# Substitutions in a nanobody directed at a Nostocales helix-turn-helix domain protein

Target, a helix-turn-helix domain protein from Nostocales (possibly a single domain of it): MLKRPLVVKQPEIGGLIREFCLLTGLTQEQFGAYLGVTYGTINRWENGRSKSSPMAMDKIEQKLGEWGEQGKILLRKYLVK

Starting binder, a 121-residue nanobody (VHH): QVQLQESGGGLVQAGGSLRLSCAASGRTFSIHAMGWFRQAPGKEREFVAAIVWRGGTANYADSVKGRFTISRDNAKNTVYLQMNSLKPEDTAVYYCAAIELISPTSLKPYWGQGTQVTVSS

The predicted pose of the binder on its target:
Amino acid sequence: MLKRPLVVKQPEIGGLIREFCLLTGLTQEQFGAYLGVTYGTINRWENGRSKSSPMAMDKIEQKLGEWGEQGKILLRKYLVK
Amino acid sequence: QVQLQESGGGLVQAGGSLRLSCAASGRTFSIHAMGWFRQAPGKEREFVAAIVWRGGTANYADSVKGRFTISRDNAKNTVYLQMNSLKPEDTAVYYCAAIELISPTSLKPYWGQGTQVTVSS
């Protein structure tokens, strides 16, 4: 479900993932479990080695929504309208 | 379920120091991490520092590294933020945060009411 285009370049997705992981206080492995992806996927996203799919971005957005205003702040920082 | 009480804010001259405290009460057994965010007038709230409760790993925003130190007292369920070499741009309301680990896929954040830090030039 994409309510608007989420145009996030690879360096920007890595920043989002890094900041979200910091927000949670989880290790990368725990953060992978939190998002329902592997540790390897988290590492590749942070390093710009893999593109996120629209479904993966939707899940990230849903999880960020659980963080109220702080989640919205992160989305606004990395989201292109 | 978790209540947070901040203290230690105030007015200080540039170059000075302050120490913030945040005590957690209530259902504190499941606290995974505690930390600090700040919001300056006209700006969005930003991450400052956090400490993972088990193991004590600390993380800092780039803007405060080397000047701020986060620490904890497990017996008191209290986190501290030692702020040294303060600058006027550090002026903000500082919010304590605690993160409850409910399950591997579910976290719940709690926020304090904030304490004002004002750094005069």

The site on the target comprises a helix end (Leu22 to Thr24), the adjoining loop (Gly25, Leu26) and further helical residues, including Tyr34, Lys63, Trp67 and Gln70. The binder meets it with all three CDR loops and part of its framework. Numbering runs sequentially along each chain, without an antibody scheme.

Nothing here is measured; all structures and effects are predicted. Each variant is built on, and compared with, the template, meaning the best design so far.

## 1. His32 to Ile, Ile99 to Phe and Leu107 to Gln

Binder His32 (CDR1) hydrogen-bonds to the target backbone at Thr24 and Gly25 and lies against Gly25 and Leu26. In CDR3, Ile99 contacts target Thr24 and Trp67, while Leu107 contacts Thr24, Leu26, Tyr34 and Trp67.

Set against the template, this variant is predicted to be a far weaker binder and is discarded. No reliable complex emerges. Losing the histidine's hydrogen bonds and putting an amide into a largely hydrophobic patch are both plausible causes.

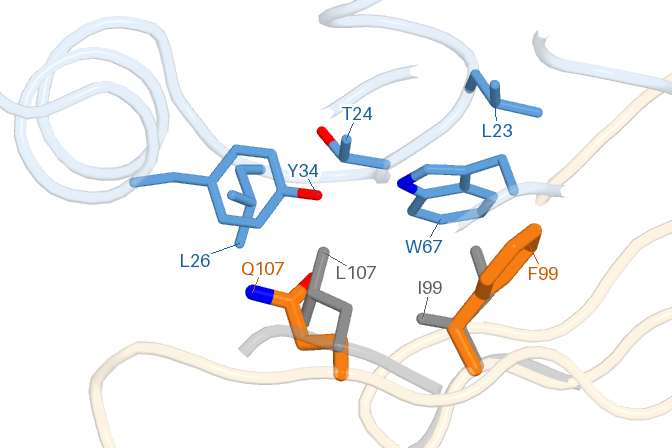
Leu107 to Gln and Ile99 to Phe, overlaid on the template's pose, with old side chains gray, new ones orange and target residues, including Leu26, Tyr34 and Trp67, blue. In every panel, a dashed line is a polar contact in that particular model; a bond that most other predictions lack is treated as absent in the text.

## 2. Leu101 to Tyr

Binder Leu101 (CDR3) has no persistent contact with the target.

The substitution yields a predicted affinity gain, and the variant becomes the template. Tyr101 makes no persistent contact either, so the contacts leave the gain unexplained.

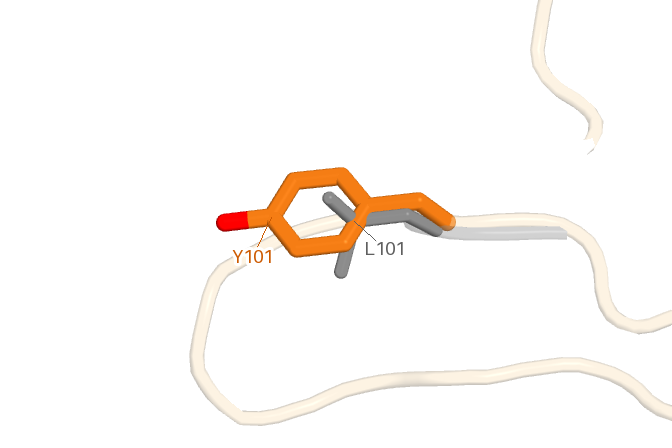
Leu101 to Tyr, with no target residue near enough to be drawn.

## 3. Ala33 to Gln

Binder Ala33 (CDR1) only grazes target Gly25.

With Gln33 on the binder, predicted binding is down, and Ala33 stays. The glutamine hydrogen-bonds to the backbone of target Leu23, but binder His32 loses its contact with target Leu26. The new bond may not repay that loss and the cost of removing water from an amide.

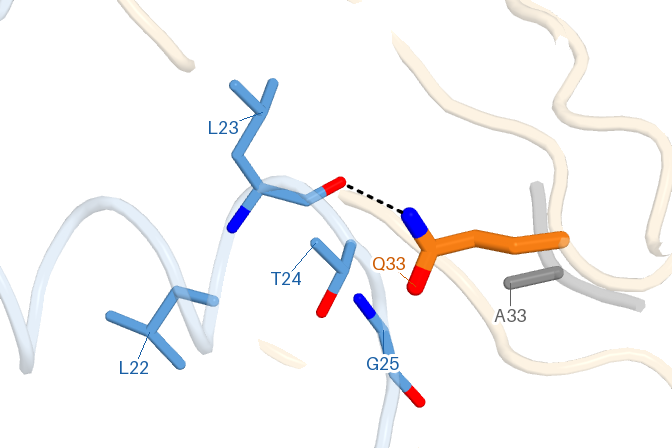
Ala33 to Gln beside target residues Leu22 through Gly25.

## 4. His32 to Asn, Ile99 to Thr and Leu107 to Val

Binder His32 holds the target backbone at Thr24 and Gly25, while Ile99 and Leu107 both rest on target Thr24 and Trp67.

Once these substitutions are in the sequence, expected affinity is lower, and the template stands. Asn32 hydrogen-bonds to target Gln30 and the Gly25 backbone but gives up the histidine's packing. Thr99 bonds to the target's Thr24 backbone but leaves Trp67, and Val107 no longer reaches Thr24. Smaller side chains appear to trade away nonpolar contact, which the new hydrogen bonds do not make up for.

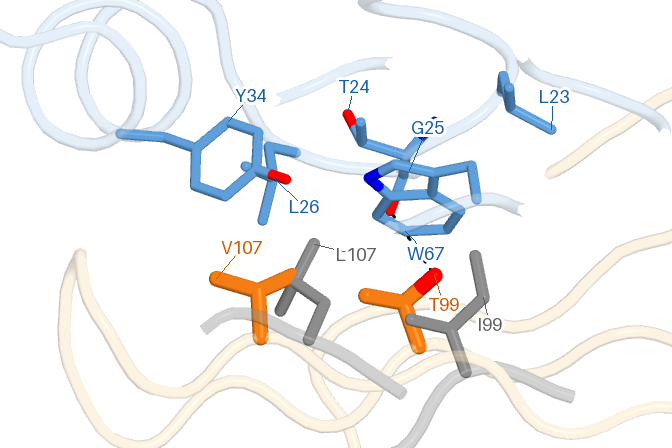
Leu107 to Val and Ile99 to Thr near target Thr24, Leu26, Tyr34 and Trp67.

## 5. Val52 to Leu and Leu107 to Tyr

Binder Val52 (CDR2) brushes target Gly25, and Leu107 sits among target Thr24, Leu26, Tyr34 and Trp67.

The variant is modelled as a far weaker binder than the template and is dropped. Its position on the target is uncertain. Tyrosine may be too bulky for the leucine's space, although Leu52 could also contribute.

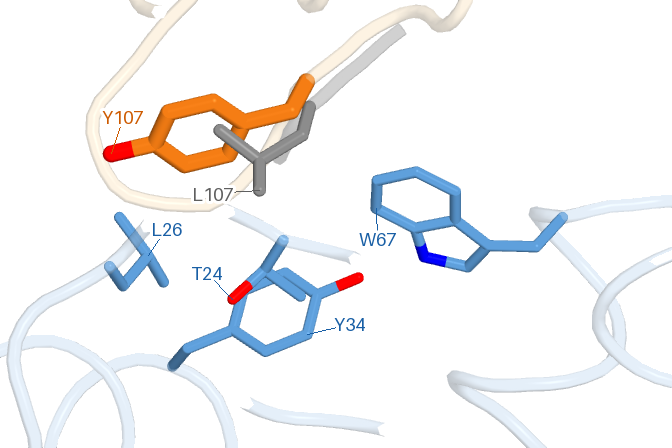
Leu107 to Tyr, overlaid on the template's pose, with target Thr24, Leu26, Tyr34 and Trp67.

## 6. Phe29 to Ser and Val52 to Arg

Binder Phe29 (CDR1) makes no lasting target contact, and Val52 has only marginal contact with target Gly25.

The pair brings a predicted gain in affinity and enters the template. Arg52 lies against target Gly25 and Thr27, while Ser29 stays off the interface. The arginine's longer reach is a plausible explanation, but an indirect effect of Ser29 cannot be excluded.

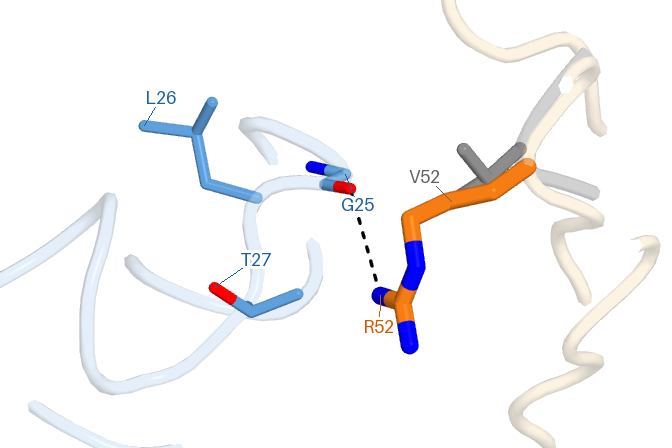
Val52 to Arg beside target Gly25, Leu26 and Thr27.

## 7. Ala33 to Gly and Tyr101 to Pro

Binder Ala33 skims target Gly25, and in the current template Tyr101 rests on target Leu26.

Predicted binding is sharply down, and neither substitution is kept. The complex cannot be placed reliably. Glycine loosens a backbone and proline constrains it, so either could reshape its loop; proline also removes the aromatic ring from target Leu26.

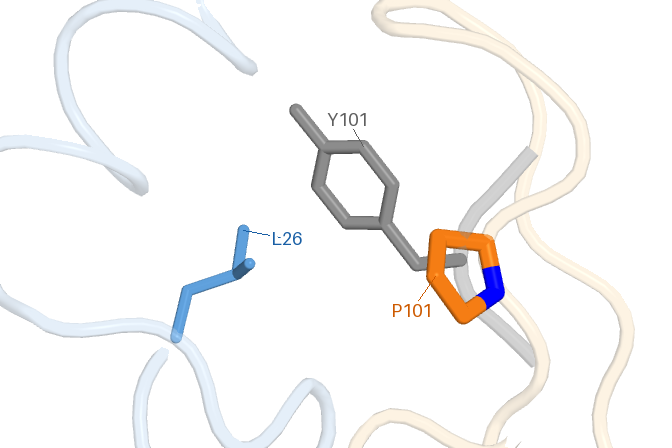
Tyr101 to Pro, overlaid on the template's pose, with target Leu26.

## 8. Arg52 to Gly

Binder Arg52 lies along target Gly25 and Thr27.

With glycine in its place, expected affinity is lower, so Arg52 remains. Gly52 has no lasting target contact. This single change suggests that a side chain reaching the target loop contributes at this position.

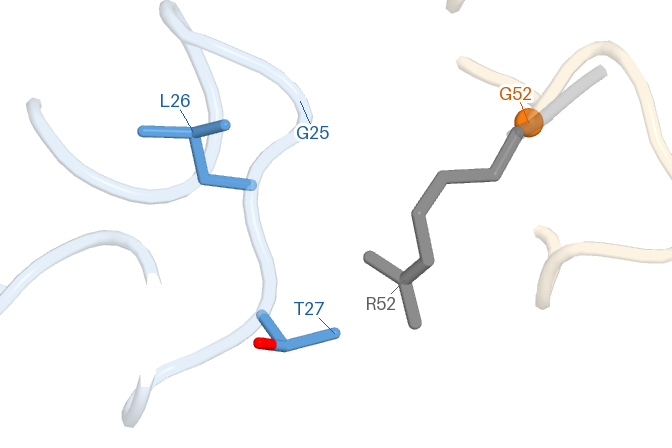
Arg52 to Gly beside target Gly25, Leu26 and Thr27.

## 9. Thr105 to Gly

Binder Thr105 (CDR3) hydrogen-bonds through its backbone to target Lys63.

Compared with the template, the Gly105 variant is a far weaker predicted binder and is set aside. No dependable binding geometry is found. Glycine could form the same backbone bond, so the likelier cause is a more flexible CDR3, which the branched threonine may help hold in shape.

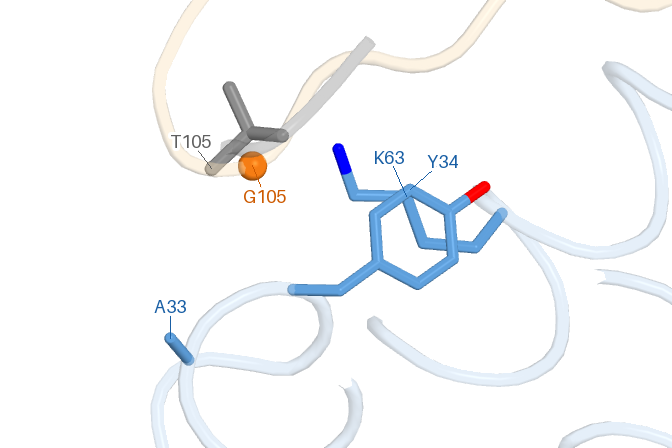
Thr105 to Gly near target Ala33, Tyr34 and Lys63.

## 10. Leu107 to Val

Binder Leu107 spans target Thr24, Leu26, Tyr34 and Trp67.

Valine alone gives a predicted affinity loss, and Leu107 is retained. Val107 keeps target Leu26 and Trp67 but loses Thr24 and Tyr34. In the binder framework, Arg45 exchanges the hydrogen bonds it now makes with target Gln70 for simple packing. The shorter side chain probably underfills the patch and lets the binder shift.

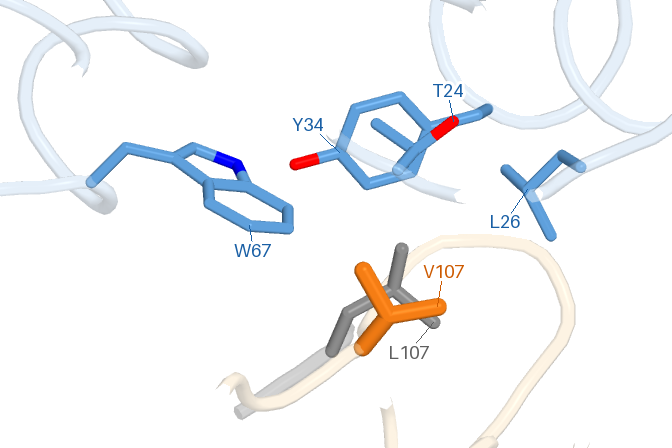
Leu107 to Val among target Thr24, Leu26, Tyr34 and Trp67.

## 11. Arg52 to Lys and Tyr101 to Trp

Binder Arg52 contacts target Gly25 and Thr27, and Tyr101 contacts target Leu26.

With this pair on the binder, modelled binding falls steeply, and the template is unchanged. No credible complex results. Lysine preserves the charge and tryptophan the aromatic character, so shape may matter more than chemical class for at least one of them.

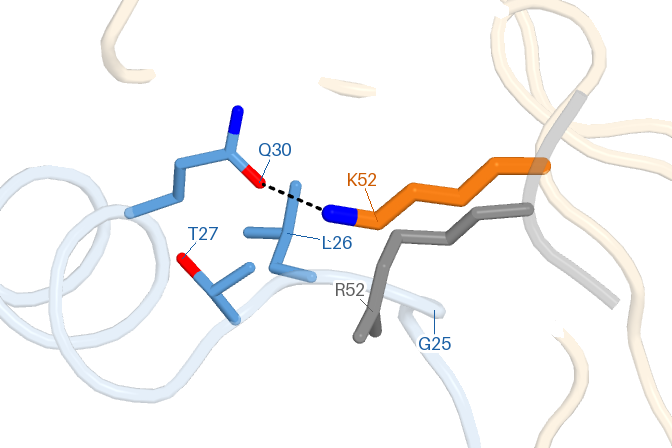
Arg52 to Lys near target Gly25, Leu26, Thr27 and Gln30.

## 12. His32 to Gln, Ile99 to Tyr and Leu107 to Val

In this template, binder His32 bonds to the target's Thr24 backbone and covers Gly25 and Leu26. Ile99 and Leu107 both contact target Trp67.

Once all three are introduced, predicted affinity is much lower, and the variant is rejected. It has no well-defined placement. Val107 alone is less damaging in variant 10, which implicates Gln32, the bulky Tyr99 or the combination.

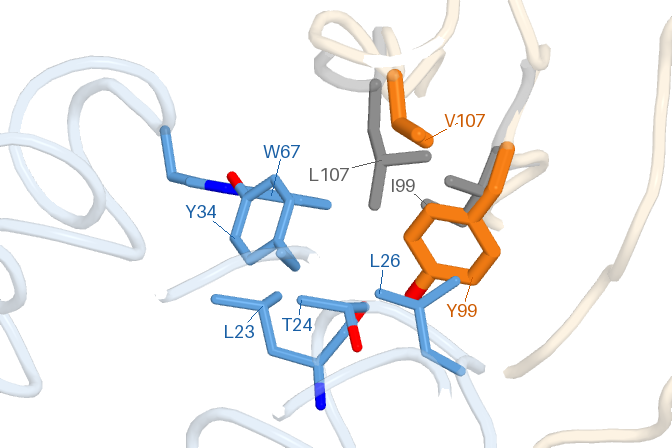
Leu107 to Val and Ile99 to Tyr, overlaid on the template's pose, with target Thr24, Leu26, Tyr34 and Trp67.

## 13. His32 to Thr and Ala33 to Thr

Binder His32 engages target Thr24, Gly25 and Leu26, with Ala33 just touching Gly25.

This variant is expected to bind far more weakly than the template and goes no further. Its contacts cannot be assigned with confidence. Threonine may be too short to replace the histidine ring, and adjacent branched residues may distort CDR1.

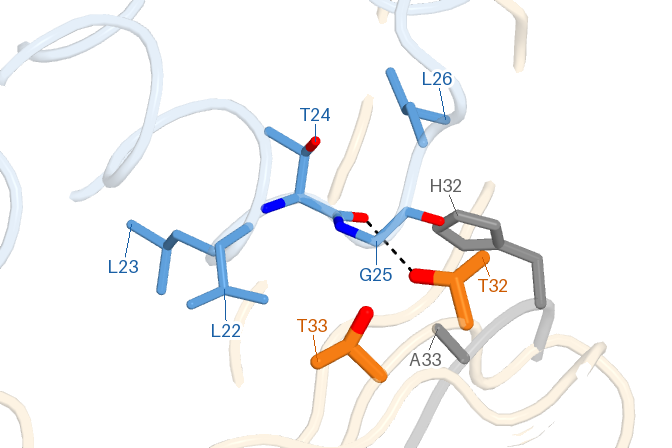
His32 to Thr and Ala33 to Thr facing target residues Leu22 through Leu26.

## 14. Tyr101 to Phe and Pro109 to Ser

In binder CDR3, Tyr101 rests on target Leu26 and Pro109 on target Trp67.

The result is a large predicted affinity loss, and both template residues stay. No trustworthy complex is obtained. Serine lacks proline's rigidity and nonpolar ring, which generally suits a tryptophan, but the missing tyrosine hydroxyl could also matter.

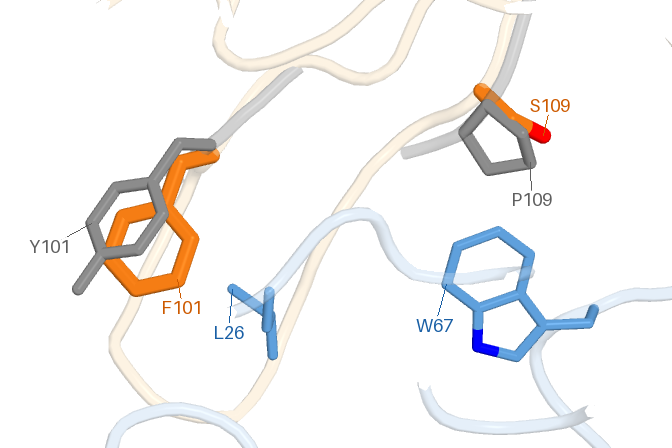
Tyr101 to Phe and Pro109 to Ser, overlaid on the template's pose, with target Leu26 and Trp67.

## 15. His32 to Thr and Pro104 to Phe

Binder His32 lies over the target loop at Gly25 and Leu26, and Pro104 (CDR3) lightly touches target Ala33 and Tyr34.

Computed binding is far down against the template, and the pair is not adopted. The binder's placement is unresolved. Thr32, shared with variant 13, is a suspect, although replacing the proline could itself alter CDR3.

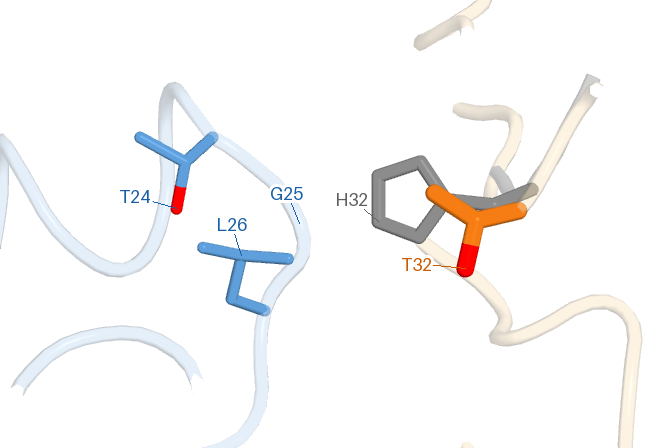
His32 to Thr beside target Thr24, Gly25 and Leu26.

## 16. Leu107 to Met and Pro109 to Leu

Binder Leu107 and Pro109 flank target Trp67, and Leu107 also reaches Thr24, Leu26 and Tyr34.

With both substitutions present, expected affinity is much lower, and the template holds. Both new residues still contact target Trp67, but Met107 misses Thr24, which binder Ile99 picks up. Binder Arg45 loses its hydrogen bonds to target Gln70, and Arg52 leaves target Thr27. These scattered changes suggest that the binder is reseated, even though both replacements are hydrophobic.

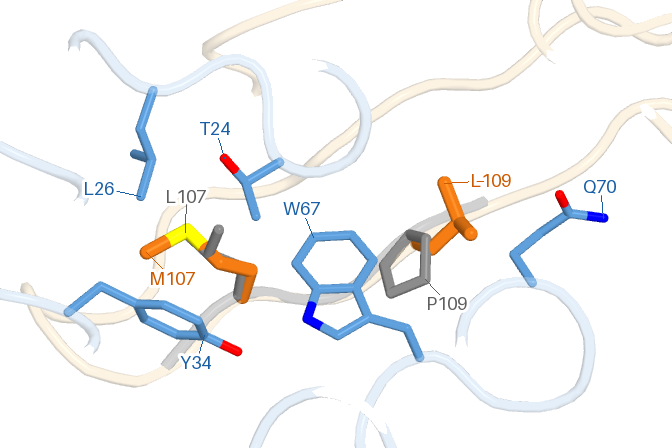
Leu107 to Met and Pro109 to Leu near target Leu26, Tyr34, Trp67 and Gln70.

## 17. Ala33 to Tyr, Arg52 to Gln and Gly55 to Asp

Binder Ala33 grazes target Gly25, Arg52 contacts target Gly25 and Thr27, and Gly55 (CDR2) has no persistent target contact.

Set against the template, this variant is a stronger predicted binder and replaces it. Tyr33 hydrogen-bonds to the backbone of target Leu22 and lies against Leu22, Thr24 and Gly25. Gln52 bonds to the target's Gly25 backbone, while Asp55 stays off the interface. Unlike Gln33, the tyrosine adds packing to its hydrogen bond, and binder His32 keeps target Leu26. This may underlie the gain, though none of the three substitutions is tested alone.

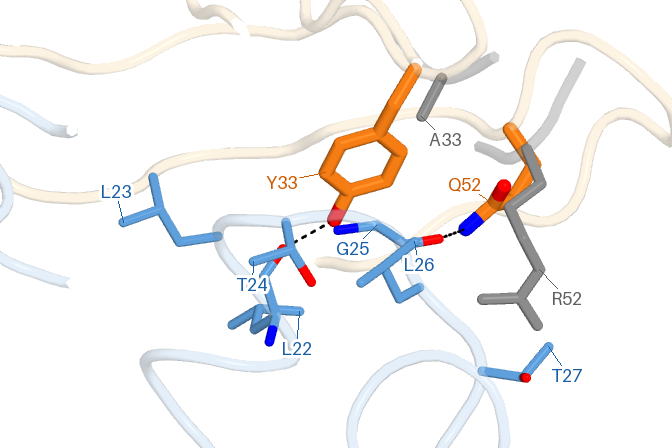
Ala33 to Tyr and Arg52 to Gln along target residues Leu22 through Thr27.

## Final design

Variant 17 is the best overall, with a confidently modelled interface and predicted binding far stronger than that of the starting design. It carries Phe29 to Ser, Ala33 to Tyr, Val52 to Gln, Gly55 to Asp and Leu101 to Tyr.

Final sequence: QVQLQESGGGLVQAGGSLRLSCAASGRTSSIHYMGWFRQAPGKEREFVAAIQWRDGTANYADSVKGRFTISRDNAKNTVYLQMNSLKPEDTAVYYCAAIEYISPTSLKPYWGQGTQVTVSS

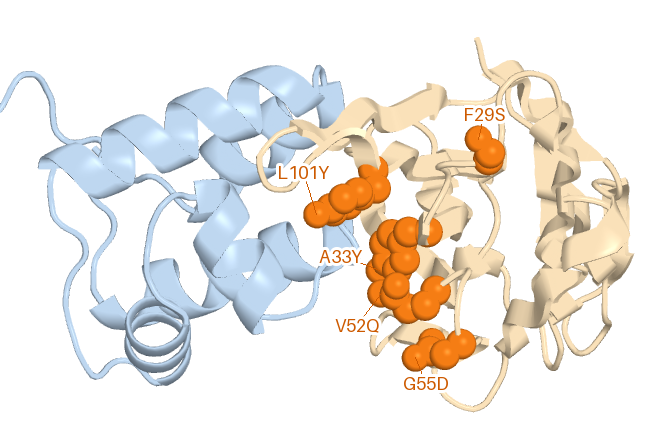
The whole final complex, with the target pale blue, the binder pale orange and side chains that differ from the start as orange spheres.

## What the predictions favor against this target

The target's patch of Thr24, Leu26, Tyr34 and Trp67 favors closely fitted nonpolar side chains. Binder Leu107 spans it, Ile99 and Pro109 cover Trp67, and Tyr101 rests on Leu26. Every variant replacing Leu107 has lower predicted affinity, although only valine is tested alone.

The target's exposed backbone from Leu22 to Gly25 favors hydrogen-bond donors, especially rings that also pack, such as binder His32 and Tyr33. Position 52 appears to need a side chain that reaches target Gly25, as arginine and glutamine do.

The binder framework completes the interface. Phe37 and Trp111 contact target Gln70, Arg45 hydrogen-bonds to it, Phe47 contacts target Leu22, and Glu44 forms a salt bridge with target Arg76 despite the like charge of target Glu69 nearby. These positions are not varied, so their preferences are untested.

The predictions disfavor glycine at binder positions 52 and 105, a shorter side chain at 107, and hydrogen bonds gained at the expense of packing. Less certainly, because the evidence comes from combined substitutions, they also disfavor aromatic residues at 99 and the replacement of His32 or the CDR3 prolines.